# Mutating a minibinder against a Methanofollis restriction enzyme domain protein

Target, a Type I restriction enzyme R protein N-terminal domain-containing protein from Methanofollis (possibly just one domain): MTYIGLDDIKDGICHTLSIFVEKDAALLDLEVDERALTHQIACYLKEPFSDWDVDCEYNRRGYGTKETSSGPKRPDIIVHHRNKHENRLIIEAKKNGNNTDDDDKKLKEFTKKSGKYGYDFGILLIIPGKNMPFTLRWYNDGKYIFEEHWPIGN

Starting binder, 70 residues: NDLEQEREFLKNLLRWVRREYRKNIRRMKRQGLSPEELDRIGGPGMSHEFLQRLMKKYEKKLKKVEKKLQ

Here is the predicted structure of the unmutated complex.
Amino acid sequence: MTYIGLDDIKDGICHTLSIFVEKDAALLDLEVDERALTHQIACYLKEPFSDWDVDCEYNRRGYGTKETSSGPKRPDIIVHHRNKHENRLIIEAKKNGNNTDDDDKKLKEFTKKSGKYGYDFGILLIIPGKNMPFTLRWYNDGKYIFEEHWPIGN
Amino acid sequence: NDLEQEREFLKNLLRWVRREYRKNIRRMKRQGLSPEELDRIGGPGMSHEFLQRLMKKYEKKLKKVEKKLQ
């Protein structure tokens, strides 16, 4: 299978992470909630994905209670076109060291082309400690594809 | 040690930034674009100005870290 479009998504993700490292590296040393990290990443995604709608679970629930998530029903971050049913990217963010089995299952479910959601690509973004690389695990069509690290290349 | 880890991270980060910068230079030459035109087209890639700023910033930080390790 070709990864048509994958290079553009990777460029956008790496652009996002470079902004995060420049502006918010201090958060990597703190015991902050994963949702705070996810929120900042979603904010920075909006520039490289400006032609898309970038939604974060926390932002979509803007005025609701902070504990409204009840499980794996909603992705942490999505990149899509709301009115065109164009589901480009799902991102699940996790601090390094935490269990990722539920994230893996969710990413496979959401990226199945024959499935209910049909996202083109999925990323499990493993957020490191300060001065350490990020891990990106890529998913497509219901399957794990490969893992890479940034800023360290393949 | 934390300083050695910071040096390694900065070296890898700077290598990535420089690679992206060179990609943009090649694209500008192939397509006959100015830096302003490249940045106006947008998309998921990094702007020329942003990459130049990061290179200068991380080159300076790396020099400081390497001096402390001497």

The target site combined a helical face (D11, C14, H15, S18, I19, V21, E22), the nearby E47, P48 and S50, loop K130–P133, and the tail from W150 to N154. The binder met it with helix 1, helix 3 and the loop preceding helix 3.

All structures and effects here were computed, not measured, by comparing how a structure prediction model rated each interface. Each trial mutated the best design so far, called the reference. Mutations always refer to the binder.

## Trial 1: K23R/P44T

Binder K23 formed a salt bridge with target D11, while P44 rested against target D8 and D11. The variant was a better predicted binder and became the reference. R23 kept the bridge, and T44 made a backbone hydrogen bond to target H15. Replacing proline frees a backbone NH and loosens the loop, which may have helped, though arginine could share the credit.

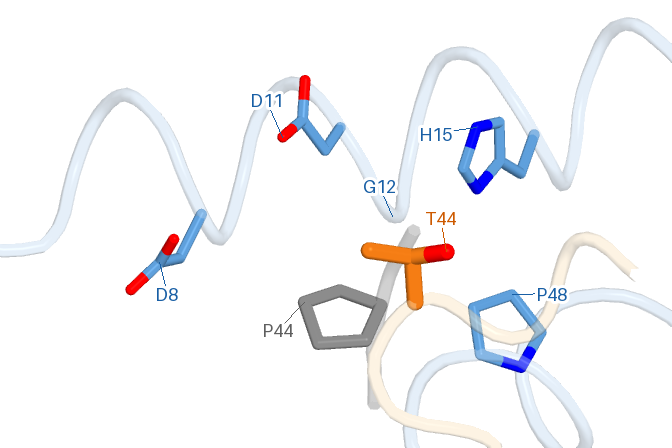
P44T near target D8, D11 and H15, with the old side chain gray, the new one orange and target residues blue. Here and below, any dashes link polar atoms that lie close in one sampled model; some don't hold up in repeat predictions, and the text doesn't count them.

## Trial 2: Q5L/L13K/F50L

Q5 hydrogen-bonded to the backbone of target K130 and touched N131 and M132. L13 lay against target W150, and F50 against I19. Predicted binding fell sharply, and the model could not place the binder reliably. A charge beside tryptophan, a lost hydrogen bond and a smaller hydrophobe were all plausible causes.

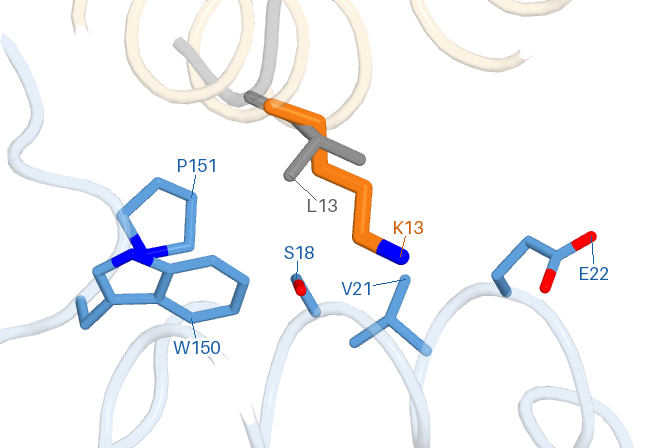
L13K overlaid on the reference pose, near target V21, W150 and P151.

## Trial 3: G43K/M46L

In the loop, G43 grazed target P48 and M46 contacted H15. This pair scored below the reference. K43 brushed target D51 and L46 stayed on H15, while binder K57 lost its hydrogen bond to the E22 backbone. These small shifts did not clearly explain the decline.

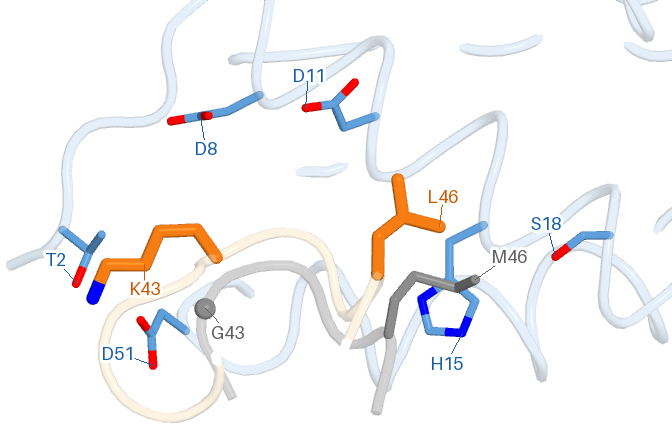
M46L and G43K with target D11, H15 and D51.

## Trial 4: E8Q/M46L

E8 only skimmed target N154, and M46 lay on H15. Predicted binding was essentially unchanged, so the reference stayed. Q8 made no lasting contact, and L46 reached both target H15 and I19. Leucine seemed an adequate substitute for methionine in this setting.

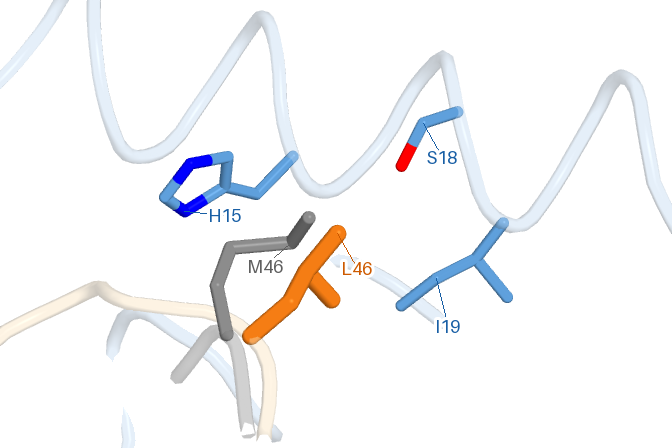
M46L beside target H15, S18 and I19.

## Trial 5: N12Q/R23S/K57S

N12 sat against target P151 and I152, R23 paired with D11, and K57 engaged E22 through packing, a salt bridge and a backbone hydrogen bond. The variant was predicted to bind more weakly. Q12 additionally reached target G153, but S23 lost D11, S57 kept only a hydrogen bond to E22, and binder L54 left E22. Removing two positive charges from an acidic face probably outweighed any gain.

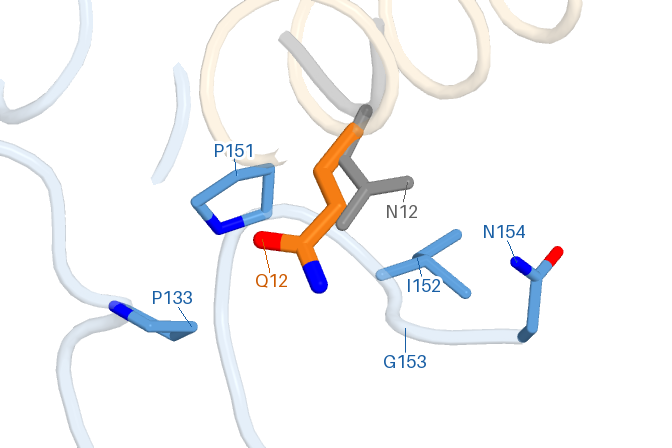
N12Q alongside target P151, I152 and G153.

## Trial 6: L13R/R15H

L13 contacted target W150, and R15 hydrogen-bonded to the I152 backbone. By the model, this variant was far less likely to bind, and no dependable pose emerged. As in trial 2, a charge at position 13 may have spoiled a hydrophobic contact, although histidine might also have been too short to reach I152.

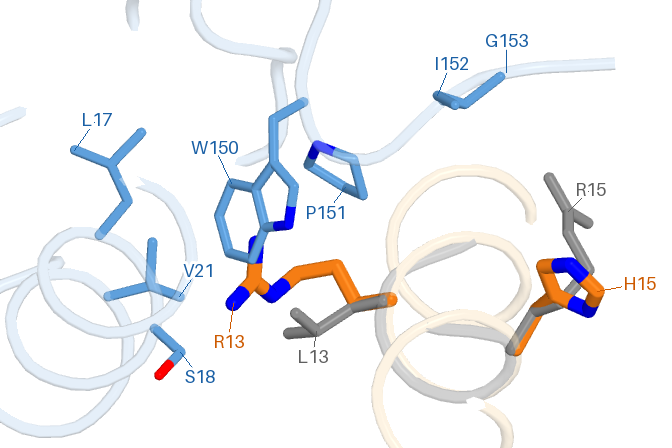
L13R and R15H superimposed on the reference pose, near target W150, P151 and I152.

## Trial 7: N12D/F50Y/Y58Q

N12 lay along target P151 and I152, F50 covered I19, and Y58 lightly touched S18, V21 and E22. The result was a much poorer predicted binder with an uncertain position. Each mutation added charge or polarity near nonpolar surface, so any could have contributed.

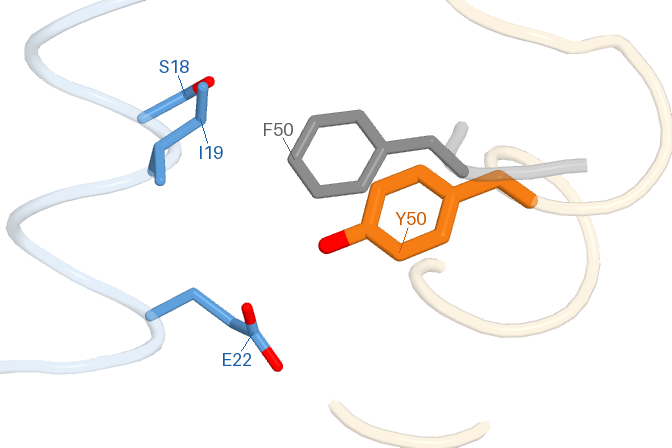
F50Y overlaid on the reference pose, beside target S18, I19 and E22.

## Trial 8: F9P/G43R

F9 nestled among target V21, N131, M132 and P151, whereas G43 hardly met P48. The mutations were predicted to diminish binding greatly, leaving no trustworthy pose. Proline was the likelier culprit, since it removes the ring and disrupts helical hydrogen bonding.

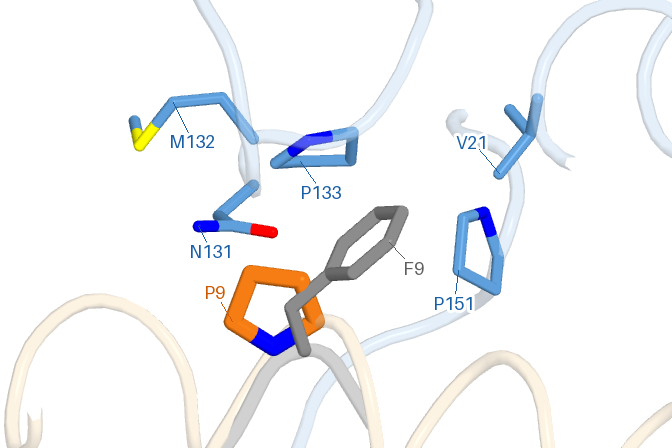
F9P placed on the reference pose, among target V21, N131, M132 and P151.

## Trial 9: F9W/R15V/M46L

F9 occupied that same pocket, R15 bonded to the backbone of target I152, and M46 touched H15. The variant scored below the reference. W9 kept all four pocket partners and L46 kept H15, but V15 only grazed I152 and N154, and binder K57 lost its bond to the E22 backbone. The pocket apparently accommodated a larger ring, and the missing hydrogen bonds may have been the cost.

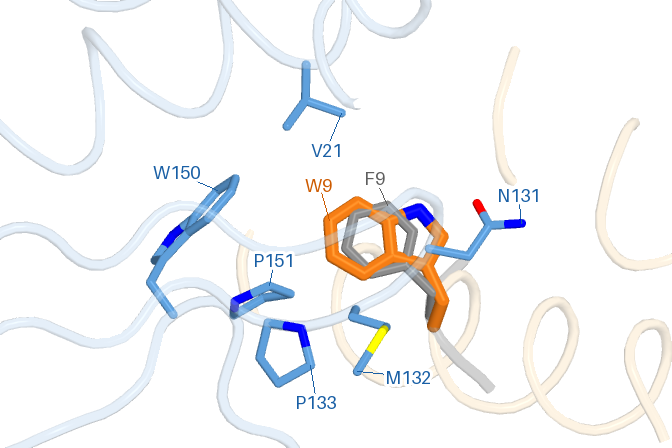
F9W among target V21, N131, M132 and P151.

## Trial 10: Q5F/R23A/Y58F

Q5 bonded to the backbone of target K130, R23 bridged to D11, and Y58 sat loosely by S18, V21 and E22. Much weaker binding was predicted, without a settled pose. Neither F5 nor A23 could supply the original polar interaction, so both ends of helix 1 may have loosened.

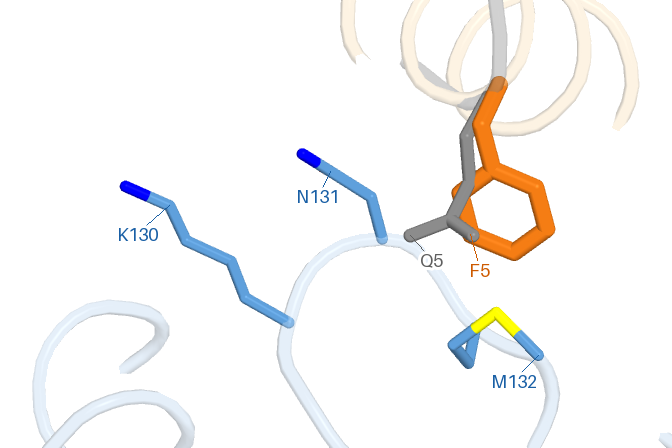
Q5F superimposed on the reference pose, by target K130, N131 and M132.

## Trial 11: Q5R/L13M/K57R

Q5 held the backbone of target K130, L13 met W150, and K57 gripped E22. This combination scored far below the reference. R5 touched target N131 and M132 but lost the K130 bond, M13 contacted W150 and P151, and R57 kept the salt bridge without the backbone bond. Binder Y58 gained a hydrogen bond to E22, while F50 left I19 and R53 lost its E22 bridge. Helix 3 may have been seated less well.

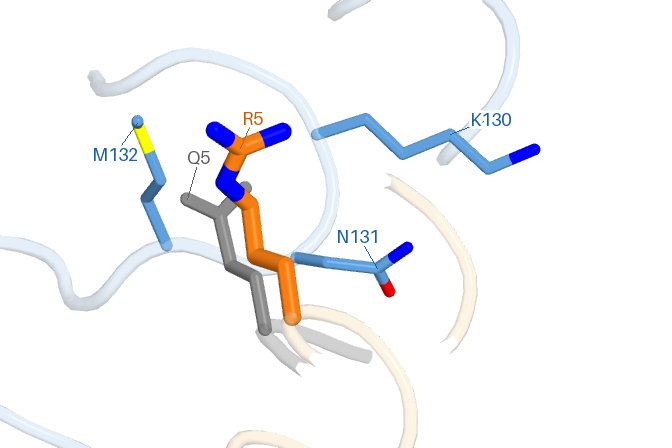
Q5R beside target K130, N131 and M132.

## Trial 12: E20Y/G43S

E20 sat close to the like-charged target D11, and G43 skimmed P48. The variant was a far poorer predicted binder. Y20 found no stable partner and S43 still grazed P48, while three helix 3 contacts vanished: F50 with target I19, R53 with E22, and K57 with the E22 backbone. Any relief of repulsion did not compensate, and the cause of these distant losses was unclear.

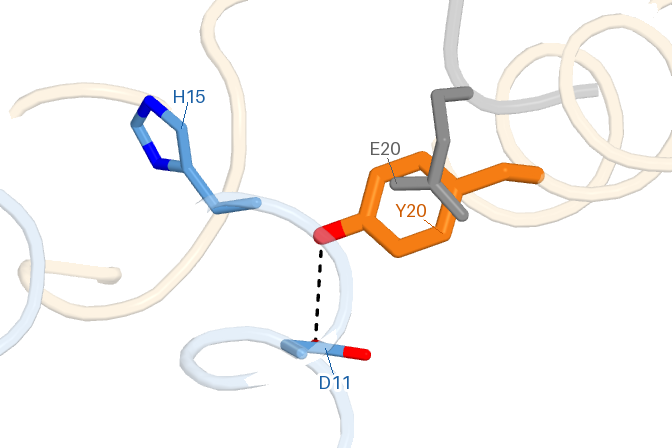
E20Y near target D11 and H15.

## Trial 13: N12Y/T44Q

N12 contacted target P151 and I152, and the T44 backbone bonded to H15. The model judged binding much less likely and gave no reliable placement. Tyrosine may have crowded the target's tail, or glutamine may have reshaped the binder's loop.

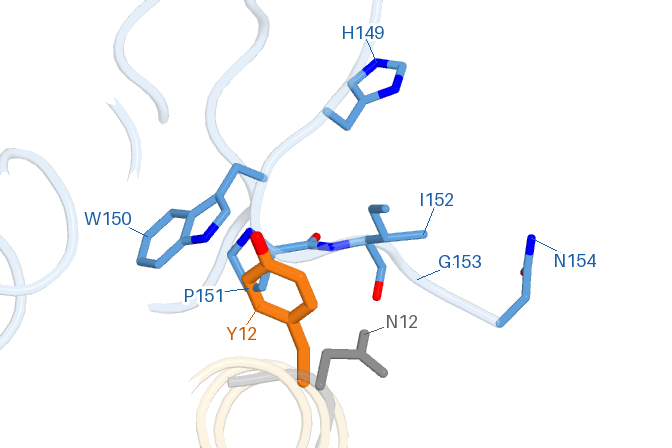
N12Y overlaid on the reference pose, along target H149 to N154.

## Trial 14: F9L/R53V

F9 filled the pocket between target V21 and M132, and R53 formed a salt bridge with E22. Predicted binding dropped steeply, and the pose became uncertain. Leucine probably filled the pocket less well than a ring, and valine could not pair with glutamate.

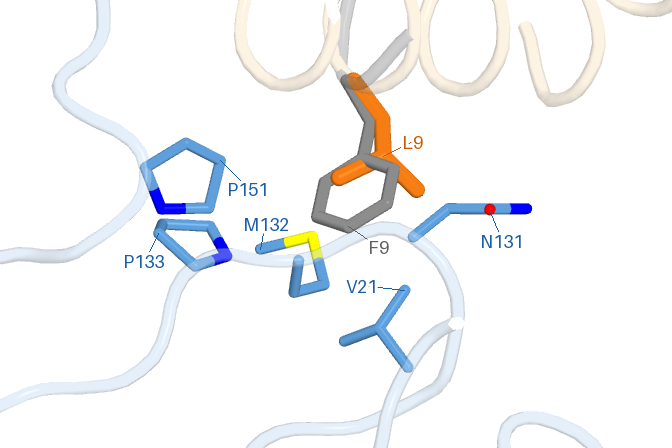
F9L placed on the reference pose, among target V21, M132 and P151.

## Trial 15: Q5R/K57S

Q5 bonded to the backbone of target K130, and K57 paired with E22. The variant was predicted to bind far more weakly. R5 merely brushed target K130–M132 and S57 retained one hydrogen bond to E22, while binder L13 and T44 picked up P151 and P48, respectively. K57S had accompanied a smaller decline in trial 5, casting suspicion on Q5R, perhaps through the lost bond or repulsion from K130.

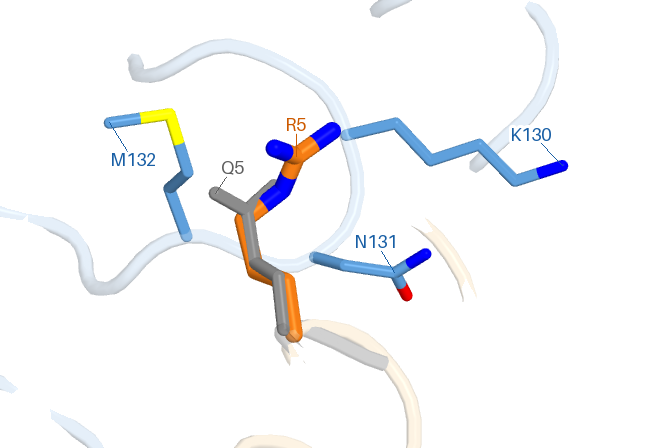
Q5R next to target K130, N131 and M132.

## Trial 16: R53K/L54A/K57R

All three residues met target E22, R53 and K57 through salt bridges and L54 through packing. The trio scored well below the reference, a large drop with no credible pose. Both charges were preserved, which suggested that side-chain shape or the bulk of L54 also mattered.

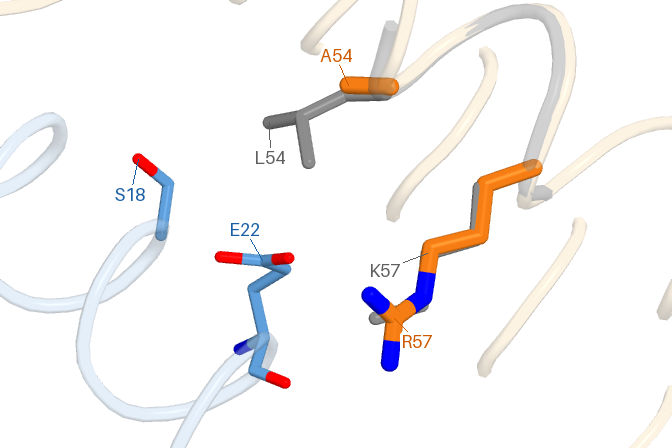
K57R and L54A superimposed on the reference pose, near target S18 and E22.

## Trial 17: F9P/E20D/G45Q

F9 sat in its pocket by target M132, E20 lay near D11, and G45 had no consistent partner. Binding was predicted to diminish severely, and the model could not settle on an arrangement. The result echoed trial 8, again implicating proline in helix 1.

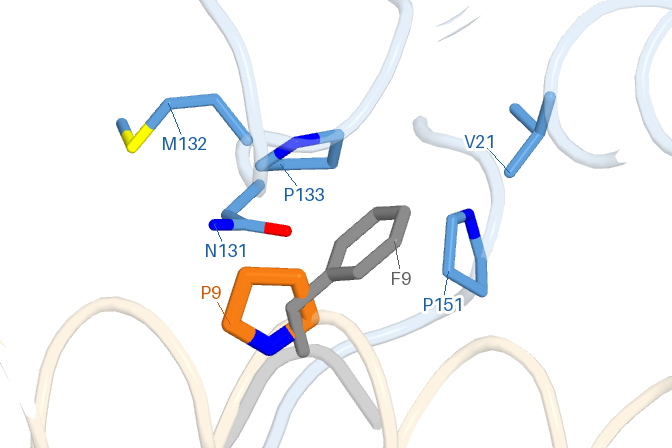
F9P overlaid on the reference pose, near target V21, N131, M132 and P151.

## Trial 18: Q5M/R15K/W16Q

Q5 and R15 bonded to the backbones of target K130 and I152, respectively, and W16 spanned C14, S18 and W150. This was a much poorer predicted binder, lacking a dependable pose. Losing the broad indole ring was a plausible cause, though both hydrogen bonds were also at risk.

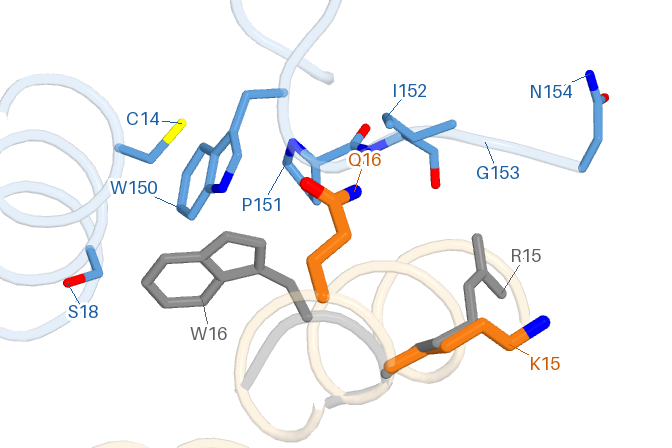
W16Q and R15K placed on the reference pose, near target C14, S18, W150 and I152.

## Trial 19: L38F/G43K/K61E

Neither L38 in helix 2 nor K61 in helix 3 touched the target consistently, and G43 grazed target P48. Together, the mutations were predicted to boost binding, and the variant became the reference. F38 and E61 stayed off the target, K43 brushed target S50, and binder L13 gained P151. Binder K57 still touched E22 but lost its salt bridge and backbone bond. The contacts did not explain the gain, and G43K had also appeared in the poorer variant of trial 3.

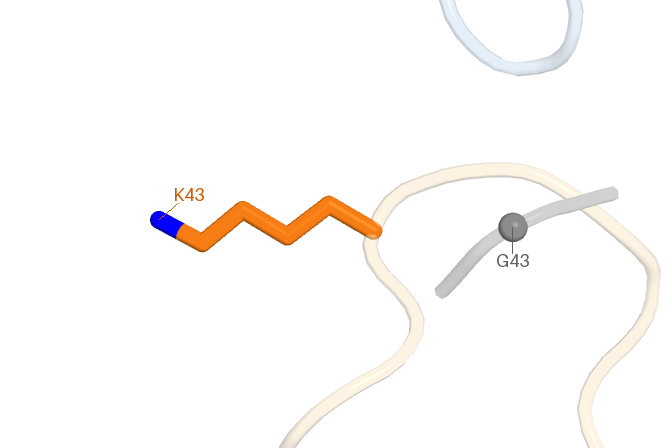
G43K, with the previous binder overlaid on the new pose and no target residue close enough to draw.

## What this target wants from a binder

The best design carried K23R/P44T from trial 1 and L38F/G43K/K61E from trial 19. It scored above the start, with a confidently modelled interface.

Final sequence: NDLEQEREFLKNLLRWVRREYRRNIRRMKRQGLSPEEFDRIGKTGMSHEFLQRLMKKYEKELKKVEKKLQ

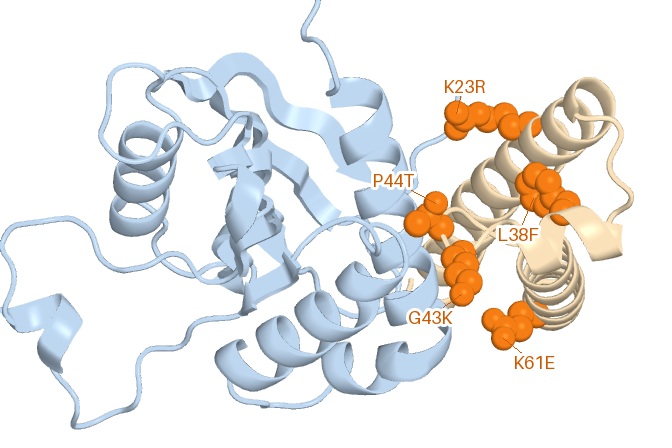
The final complex, with the target pale blue, the binder pale orange and side chains changed from the start as orange spheres.

No mutation was tested alone, so individual assignments remain inferences. The predictions favored a hydrophobic stripe on helix 1: an aromatic F9 among target V21, N131, M132 and P151, L13 on W150 and P151, and W16 across C14, S18 and W150. A modest, neutral N12 suited the target's tail, while binder M46 and F50 covered H15 and S18/I19, respectively.

Around that core, the predictions favored positive side chains facing the target's acids, R23 at D11 and R53 at E22, with L54 and K57 packed against E22. Every variant replacing Q5 or R15 scored lower, although neither residue was among the final design's main contacts.

By the model, the changes to avoid were proline or a smaller side chain at 9, charge at 13, loss of the ring at 16 or 50, and short neutral residues at 23, 53 or 57. Both predicted gains left the hydrophobic core residues unchanged.